Design review of a minibinder against LptA

A tyrosine on one strand of the target offers a binder both an aromatic ring to lie against and a hydroxyl for hydrogen bonding. It belongs to the lipopolysaccharide export system protein LptA of Escherichia coli O157:H7. All structures and binding effects described here come from computation, not experiment.

Target sequence: VTGDTDQPIHIESDQQSLDMQGNVVTFTGNVIVTQGTIKINADKVVVTRPGGEQGKEVIDGYGKPATFYQMQDNGKPVEGHASQMHYELAKDFVVLTGNAYLQQVDSNIKGDKITYLVKEQKMQAFSDKGKRVTTVLVPSQLQDKNNKGQTPAQKKGN

Starting binder sequence: QSPNNVELTLDNPKPRRPVARLQAWMDMFARTMRTLAIAAFDSMDEFLAAGGTNPDDFRVKIVN

Modelled complex:
């Protein structure tokens, strides 16, 4: 919901470890990250600061699958999963890999990999050869008109 | 062979309304990840400043 990212972040895991020489912090086993209504579940989360350089941090999360949850202001959650999460702080770049899936109400996106560039607001989904990327986009402006079954063209999101 | 690509990318900065809710989640997910990274390494810096030497004693602290 609005204000979630203004809340304290809470991290639980079976084990936390520190590699001071490699600038790596690792959370292992039943990893739970919460911030407000945001909840992320994973088997392992690795946070790296390459070369000790501030602003270059990278996060890698792993699960079978890792799962994502957030309640929205309309009372309907966003949910998703992927085998791997990747975030690059310097580029503000998110990658979800391994049967990646996000859903909100009747809208969803799924593929083998989903990427997002925050600064460009550019989300892409990809599939391996022989598979298809699937999207369902329900126009939110038509909620109160009960417009069912309308699906936009998949290759052109407009 | 290359992966099949179905683009939900908006060629402009204004996402369509159904995509906007998924993008809003991605924006907040990225902010949560940024906060986690900061918390992890601020906690490491604080642990070391307090004379910490045993990695098993390290814990990430909540960031407000």
């Amino acid at each position: 919901v609005t204000g979630d990212t203004d809340q304290p972040i809470h991290i639980e895991s079976d084990q936390q470890s520190l590699d001071m020489q490699g600038n790596v912090v690792t959370f292992t086993g039943n990893v739970i990250v919460t911030q407000g209504t945001i909840k992320i579940n994973a088997d392992k989360v690795v946070v790296t600061r390459p070369g000790g350089e501030q602003g270059k941090e990278v996060i890698d999360g792993y699960g079978k699958p890792a799962t994502f949850y957030q309640m929205q202001d309309n009372g309907k959650p966003v949910e998703g999963h992927a085998s791997q999460m990747h975030y690059e702080l310097a580029k503000d770049f998110v990658v979800l890999t391994g049967n990646a899936y996000l859903q909100q109400v009747d809208s969803n996106i799924k593929g083998d990999k989903i990427t997002y560039l925050v600064k460009e607001q550019k989300m892409q989904a990809f599939s391996d050869k022989g598979k298809r990327v699937t999207t369902v986009l329900v126009p939110s402006q038509l909620q109160d008109k009960n417009n069912k079954g309308q699906t936009p063209a998949q290759k052109k999101g407009n | 062979q290359s992966p099949n690509n179905v683009e939900l990318t908006l060629d402009n900065p204004k996402p369509r309304r159904p995509v906007a809710r998924l993008q809003a989640w991605m924006d907040m997910f990225a902010r949560t990840m940024r906060t986690l990274a900061i918390a992890a390494f601020d906690s490491m810096d604080e642990f070391l400043a307090a004379g910490g030497t045993n990695p098993d004693d390290f814990r990430v602290k909540i960031v407000n």

That tyrosine is target Y116. The 64-residue binder lays a long helix past it, across LptA's largely hydrophobic strands, while a short strand and loops reach the flanks. Each round alters the reference, meaning the best design so far, initially the starting sequence. Substituted residues are always the binder's, and their contact partners are the target's.

Round 1. The substitutions are V6→M, F29→Y and F58→D. In the reference, V6 touches target V133, helix residue F29 sits among I40, F68, M85 and V94, and loop residue F58 covers L18 and V25. Looking at this set, the predicted binding verdict is strongly unfavorable, and the reference stays. The variant cannot be placed reliably on the target, so its contacts are unknown. A hydroxyl or a charge in hydrophobic surroundings could be costly, but no single substitution can be blamed.

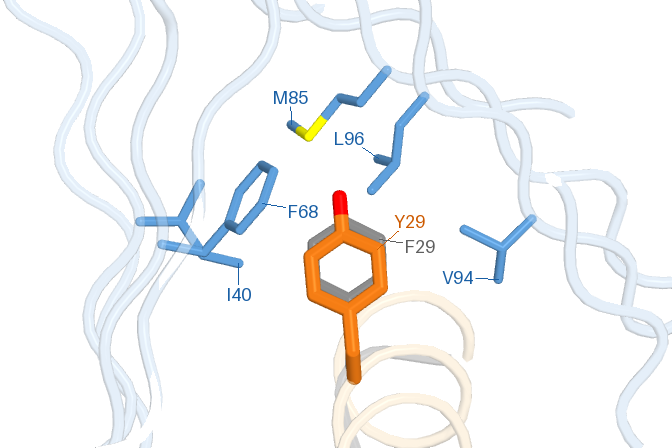
F29→Y, with the old side chain gray, the new one orange, and target I40, F68, M85, V94 and L96 blue. Here and below, any dashes link polar atoms that lie close in one sampled model; a bond that most other predictions lack is treated as absent in the text.

Round 2. The helix takes D27→E, T35→W and D45→E. D27 hydrogen-bonds to target Y116, T35 touches I9, and D45 forms a salt bridge with R49. For this variant, the modelled affinity holds steady, and it is not kept. Both glutamates preserve the aspartates' interactions, suggesting tolerance for a longer acid. W35 adds contact with Q35 and a hydrogen bond to the T5 backbone, without net benefit.

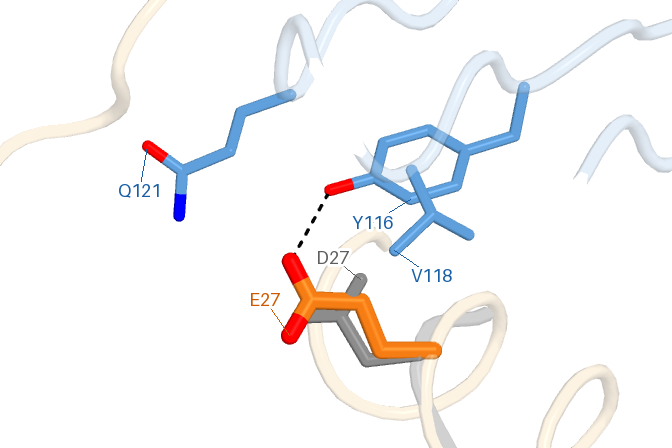
D27→E beside target Y116, V118 and Q121.

Round 3. M28→W and R31→Y alter helix positions facing the target's N-terminus, where M28 touches D4 and T5, and R31 hydrogen-bonds to T5. For this pair, the model expects binding to hold, so the reference stands. W28 spreads across V1, T2, D4, I38 and Q70, while Y31 meets T5 without the hydrogen bond. Gains and losses may cancel, or this edge may contribute little.

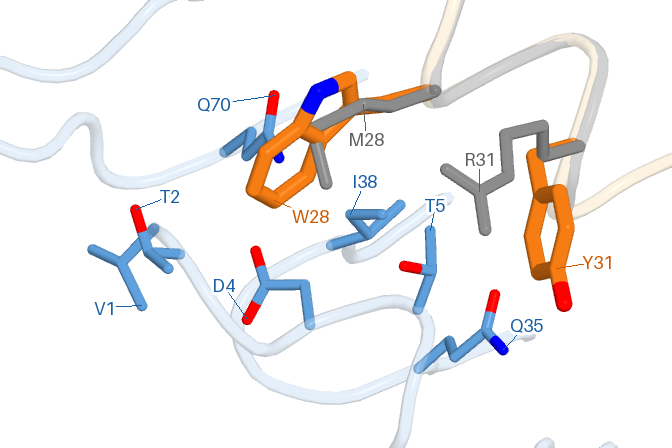
M28→W and R31→Y with target V1, T2, D4, T5, Q35, I38 and Q70.

Round 4. P3→Y and P13→Q replace loop prolines that only graze target S127 and Q121, respectively. Computed affinity following these substitutions turns out essentially unchanged, and neither is retained. Y3 reaches R132, hydrogen-bonds to K156 and pairs its backbone with V133, while Q13 finds no lasting partner. Contacts lost at binder L8, T9 and R17 may offset these additions.

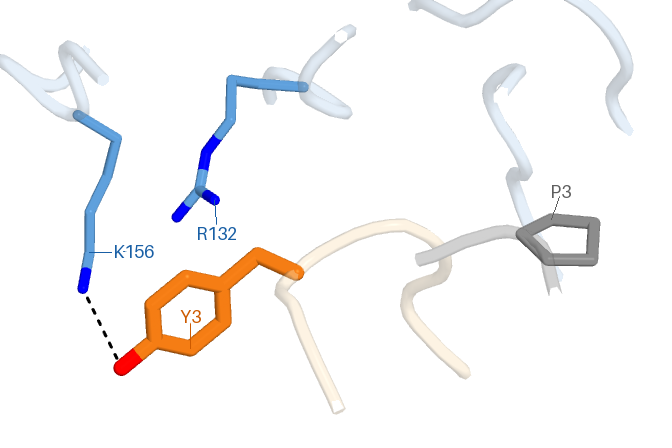
P3→Y near target R132 and K156, with the old binder overlaid on the new pose.

Round 5. Q23→F and T35→K both fall on the helix. Q23 rests against target Y116 and hydrogen-bonds to the Q121 backbone, and T35 touches I9. The predicted effect of the pair on binding is neutral, leaving the reference in place. F23 lies against Y116, Q121, K122 and M123, perhaps exchanging a hydrogen bond for nonpolar contact of similar worth. K35 keeps I9 and bonds to the T5 backbone, as tryptophan does in round 2.

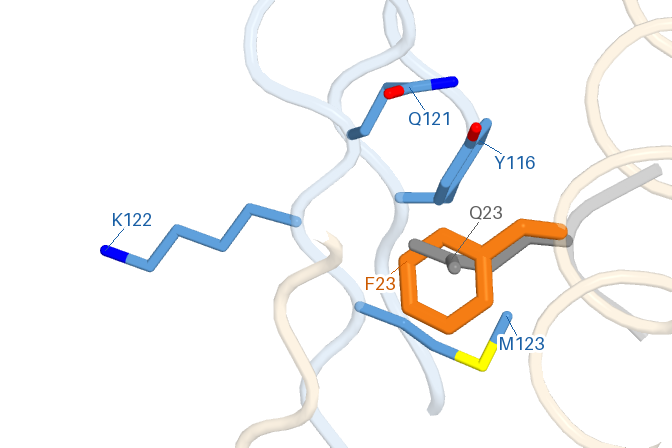
Q23→F with target Y116, Q121, K122 and M123.

Round 6. N5→Q lengthens a strand residue that rests on target F126. Looking at N5→Q, the computed binding verdict is neutral, and the reference is unchanged. Q5 leaves F126 and only brushes T151, while neighboring binder V6 picks up A125. This segment seems able to rearrange at little cost.

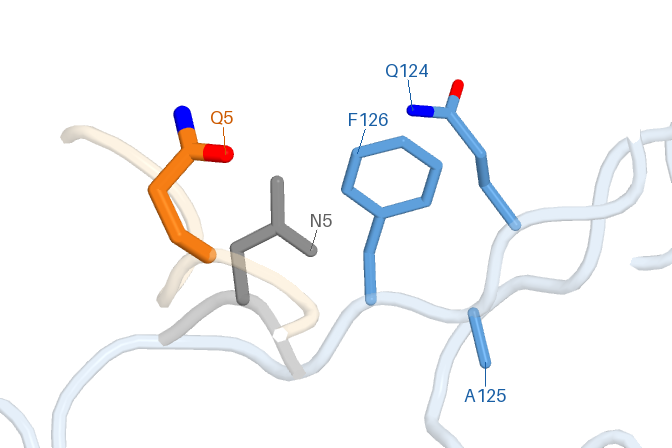
N5→Q beside target Q124, A125 and F126.

Round 7. I62→P changes a C-terminal loop residue lying against target P8 and H10. For the I62→P variant, the predicted affinity holds steady, and it is set aside. Proline only skims P8, I9 and H10, which suggests that the isoleucine's contacts contribute little.

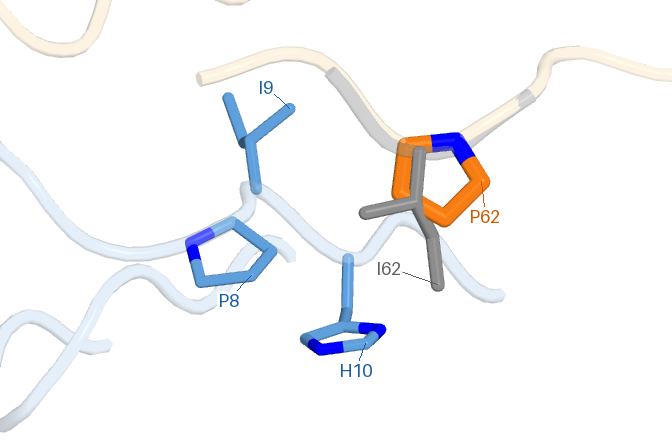
I62→P near target P8, I9 and H10.

Round 8. A30→I enlarges a mid-helix residue that touches target Y87. For A30→I, the model expects binding to fall, so alanine stays. Isoleucine contacts Y87, D92, V94, Y116 and V118. Its branched side chain probably crowds a place where the helix sits close to the target, and it may also shield the charged D92 from water. More contact need not mean a better fit.

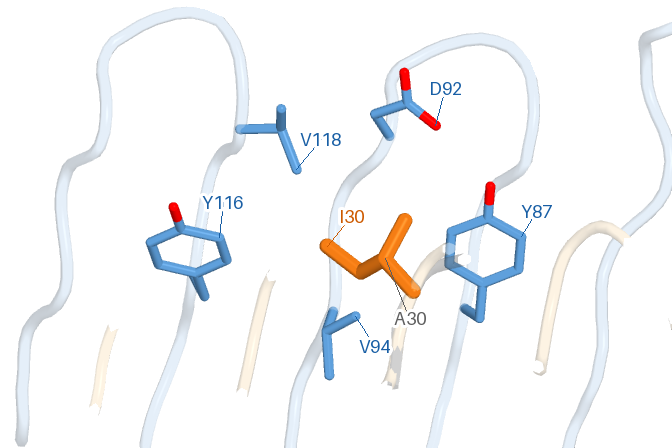
A30→I among target Y87, D92, V94, Y116 and V118.

Round 9. N4→V, R17→L and M28→A come together. Loop residue N4 hydrogen-bonds to the backbones of target S127 and K131; on the helix, R17 bonds to S140 and M28 touches D4 and T5. Modelled affinity following these substitutions turns out about the same, and none is kept. The binder shifts: V4 meets Q121, A28 makes only glancing contact, and L17 lies against L137, V138 and T151, with backbone bonds to S107 and V138. That new arrangement may compensate for the lost interactions.

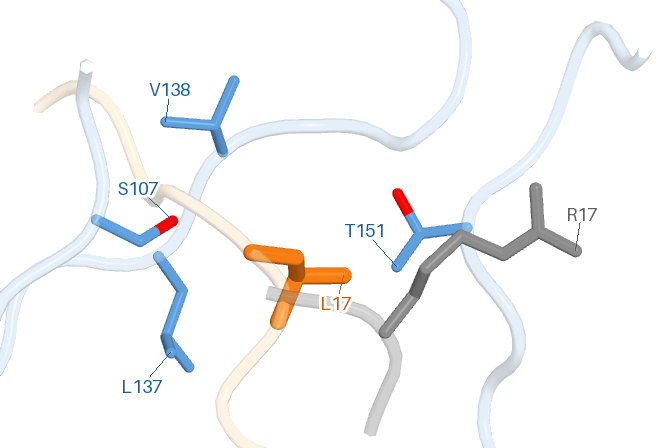
R17→L with target S107, L137, V138 and T151, the old binder overlaid on the new pose.

Round 10. W25→G removes a large helix side chain that contacts target F68, Q70, V78 and L102. The predicted effect of W25→G on binding is slightly positive, and this variant becomes the reference. G25 scarcely reaches the target. Binder M26 gains F68 while losing V94 and L96, and binder T32 and L36 gain I38 and V47, respectively. Glycine usually destabilizes a helix, so the small gain may reflect better seating once the bulky ring is gone.

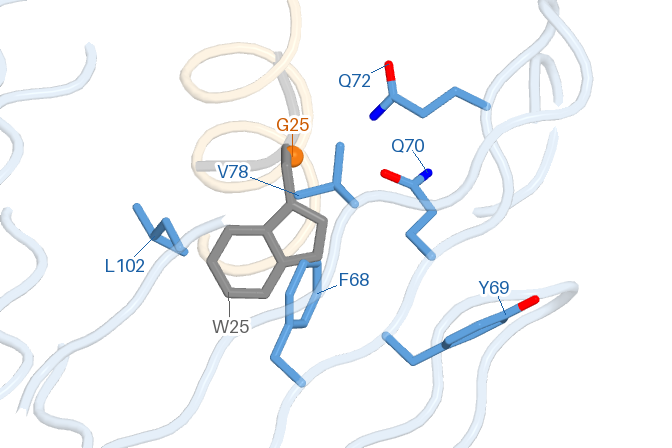
W25→G with target F68, Y69, Q70, Q72, V78 and L102.

Round 11. Q23→M and M28→W are made on the G25 reference, where Q23 engages target Y116 and the Q121 backbone, and M28 touches Q70. Looking at this pair, the modelled binding verdict is neutral, and neither carries forward. M23 contacts Y116, Q121 and M123 without the hydrogen bond, and W28 covers T2, D4, T5, I38 and Q70. As in rounds 3 and 5, extra nonpolar surface at these positions appears to offer little.

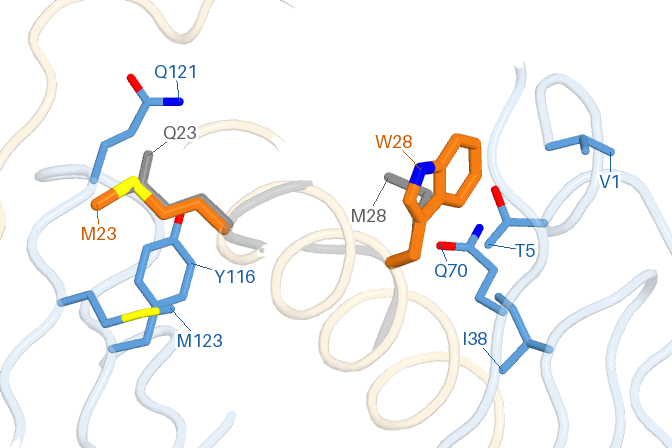
M28→W and Q23→M with target V1, T5, I38, Q70, Y116, Q121 and M123.

Round 12. N5→Q, P15→T and I62→P all lie outside the helix. N5 touches target F126, P15 has no consistent partner, and I62 touches H10. For this variant, the predicted affinity improves, and all three substitutions join G25 in the reference. Q5 keeps F126, T15 reaches L137, and P62 grazes P8 and I9. Binder P3 and K14 gain backbone hydrogen bonds with V133 and S140, respectively. Replacing P15 may free the loop to fit the target. However, P15→T is not tested alone, and the neutral results for the other two come from an earlier reference, so the credit belongs to the combination.

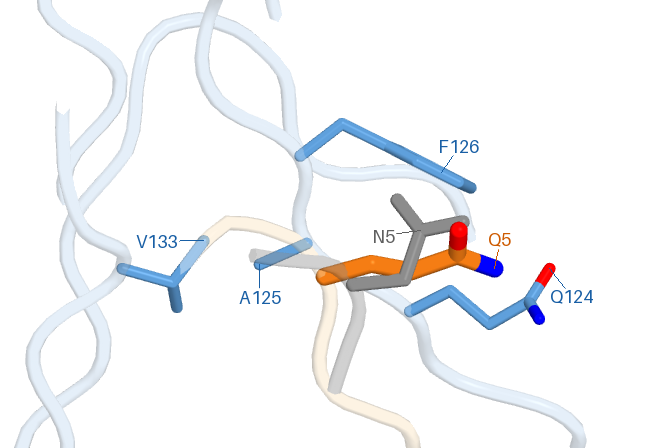
N5→Q with target Q124, A125, F126 and V133.

Round 13. K14→E reverses the charge of a loop residue whose backbone bonds to target S140. F29→L shrinks the side chain seated among I40, F68, M85 and V94. For these substitutions, the model expects binding to hold, and the reference remains. E14 only brushes P139, while L29 keeps I40 and F68. Leucine may supply enough hydrophobic surface to make an aromatic ring dispensable here.

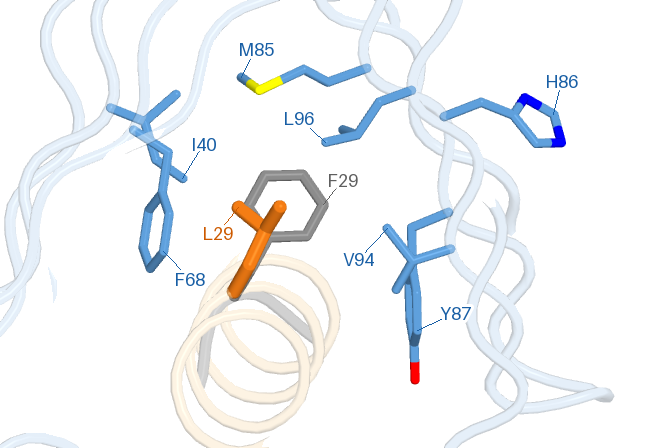
F29→L with target I40, F68, M85, H86, Y87, V94 and L96.

Round 14. M44→R replaces a helix residue touching target L18, and V63→R replaces a loop residue whose backbone pairs with I9. Computed affinity following the pair turns out slightly higher, and both enter the reference. R44 keeps L18 and hydrogen-bonds to the G22 backbone, while R63 has no stable partner. Arginine's long stem and polar tip may suit position 44, but its charge lies near target R49, whose salt bridge with binder D45 is lost. That may limit the gain, which cannot be assigned to either substitution alone.

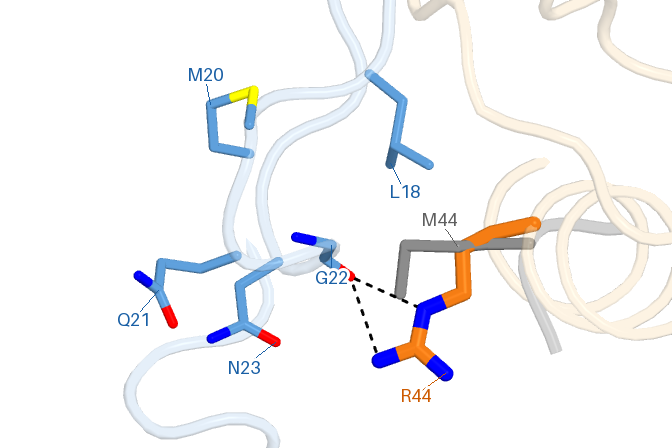
M44→R beside target L18, M20, Q21, G22 and N23.

The best design overall carries N5→Q, P15→T, W25→G, M44→R, I62→P and V63→R. Its interface is modelled with confidence, and it is predicted to bind far better than the start.

Final binder sequence: QSPNQVELTLDNPKTRRPVARLQAGMDMFARTMRTLAIAAFDSRDEFLAAGGTNPDDFRVKPRN

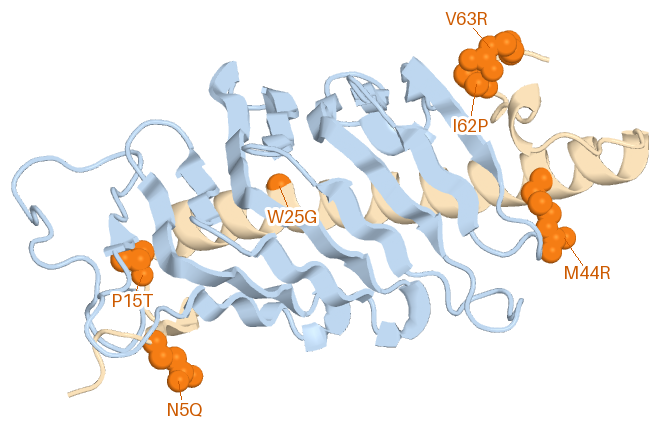
The whole final complex, with the target pale blue, the binder pale orange, and side chains that differ from the start as orange spheres.

The predictions favor a helix with a hydrophobic face fitted closely to LptA's strands. Binder L22 and M26 cover target L102, F29 meets I40 and F68, M33 and L36 meet I59, and F41 rests on V25 and V47. Polar support comes from binder D27, T32 and R34, which hydrogen-bond to target Y116, Q35 and Y87, respectively. Most of these positions are never varied, so their importance is inferred from contacts. Position 29 accepts phenylalanine or leucine, position 27 accepts either acid, and positions 23, 28 and 35 tolerate varied side chains.

At the flanks, the favored design pairs its N-terminal backbone with target M123, A125, S127 and V133, sets a threonine at position 15 against L137, and covers target L18 with binder R44, F47 and F58. Along the helix, the predictions prefer small residues: alanine at 30 and, slightly, glycine at 25. They argue against branched bulk at 30 and, on the evidence of a combined substitution only, against adding polarity at 29 or charge at 58.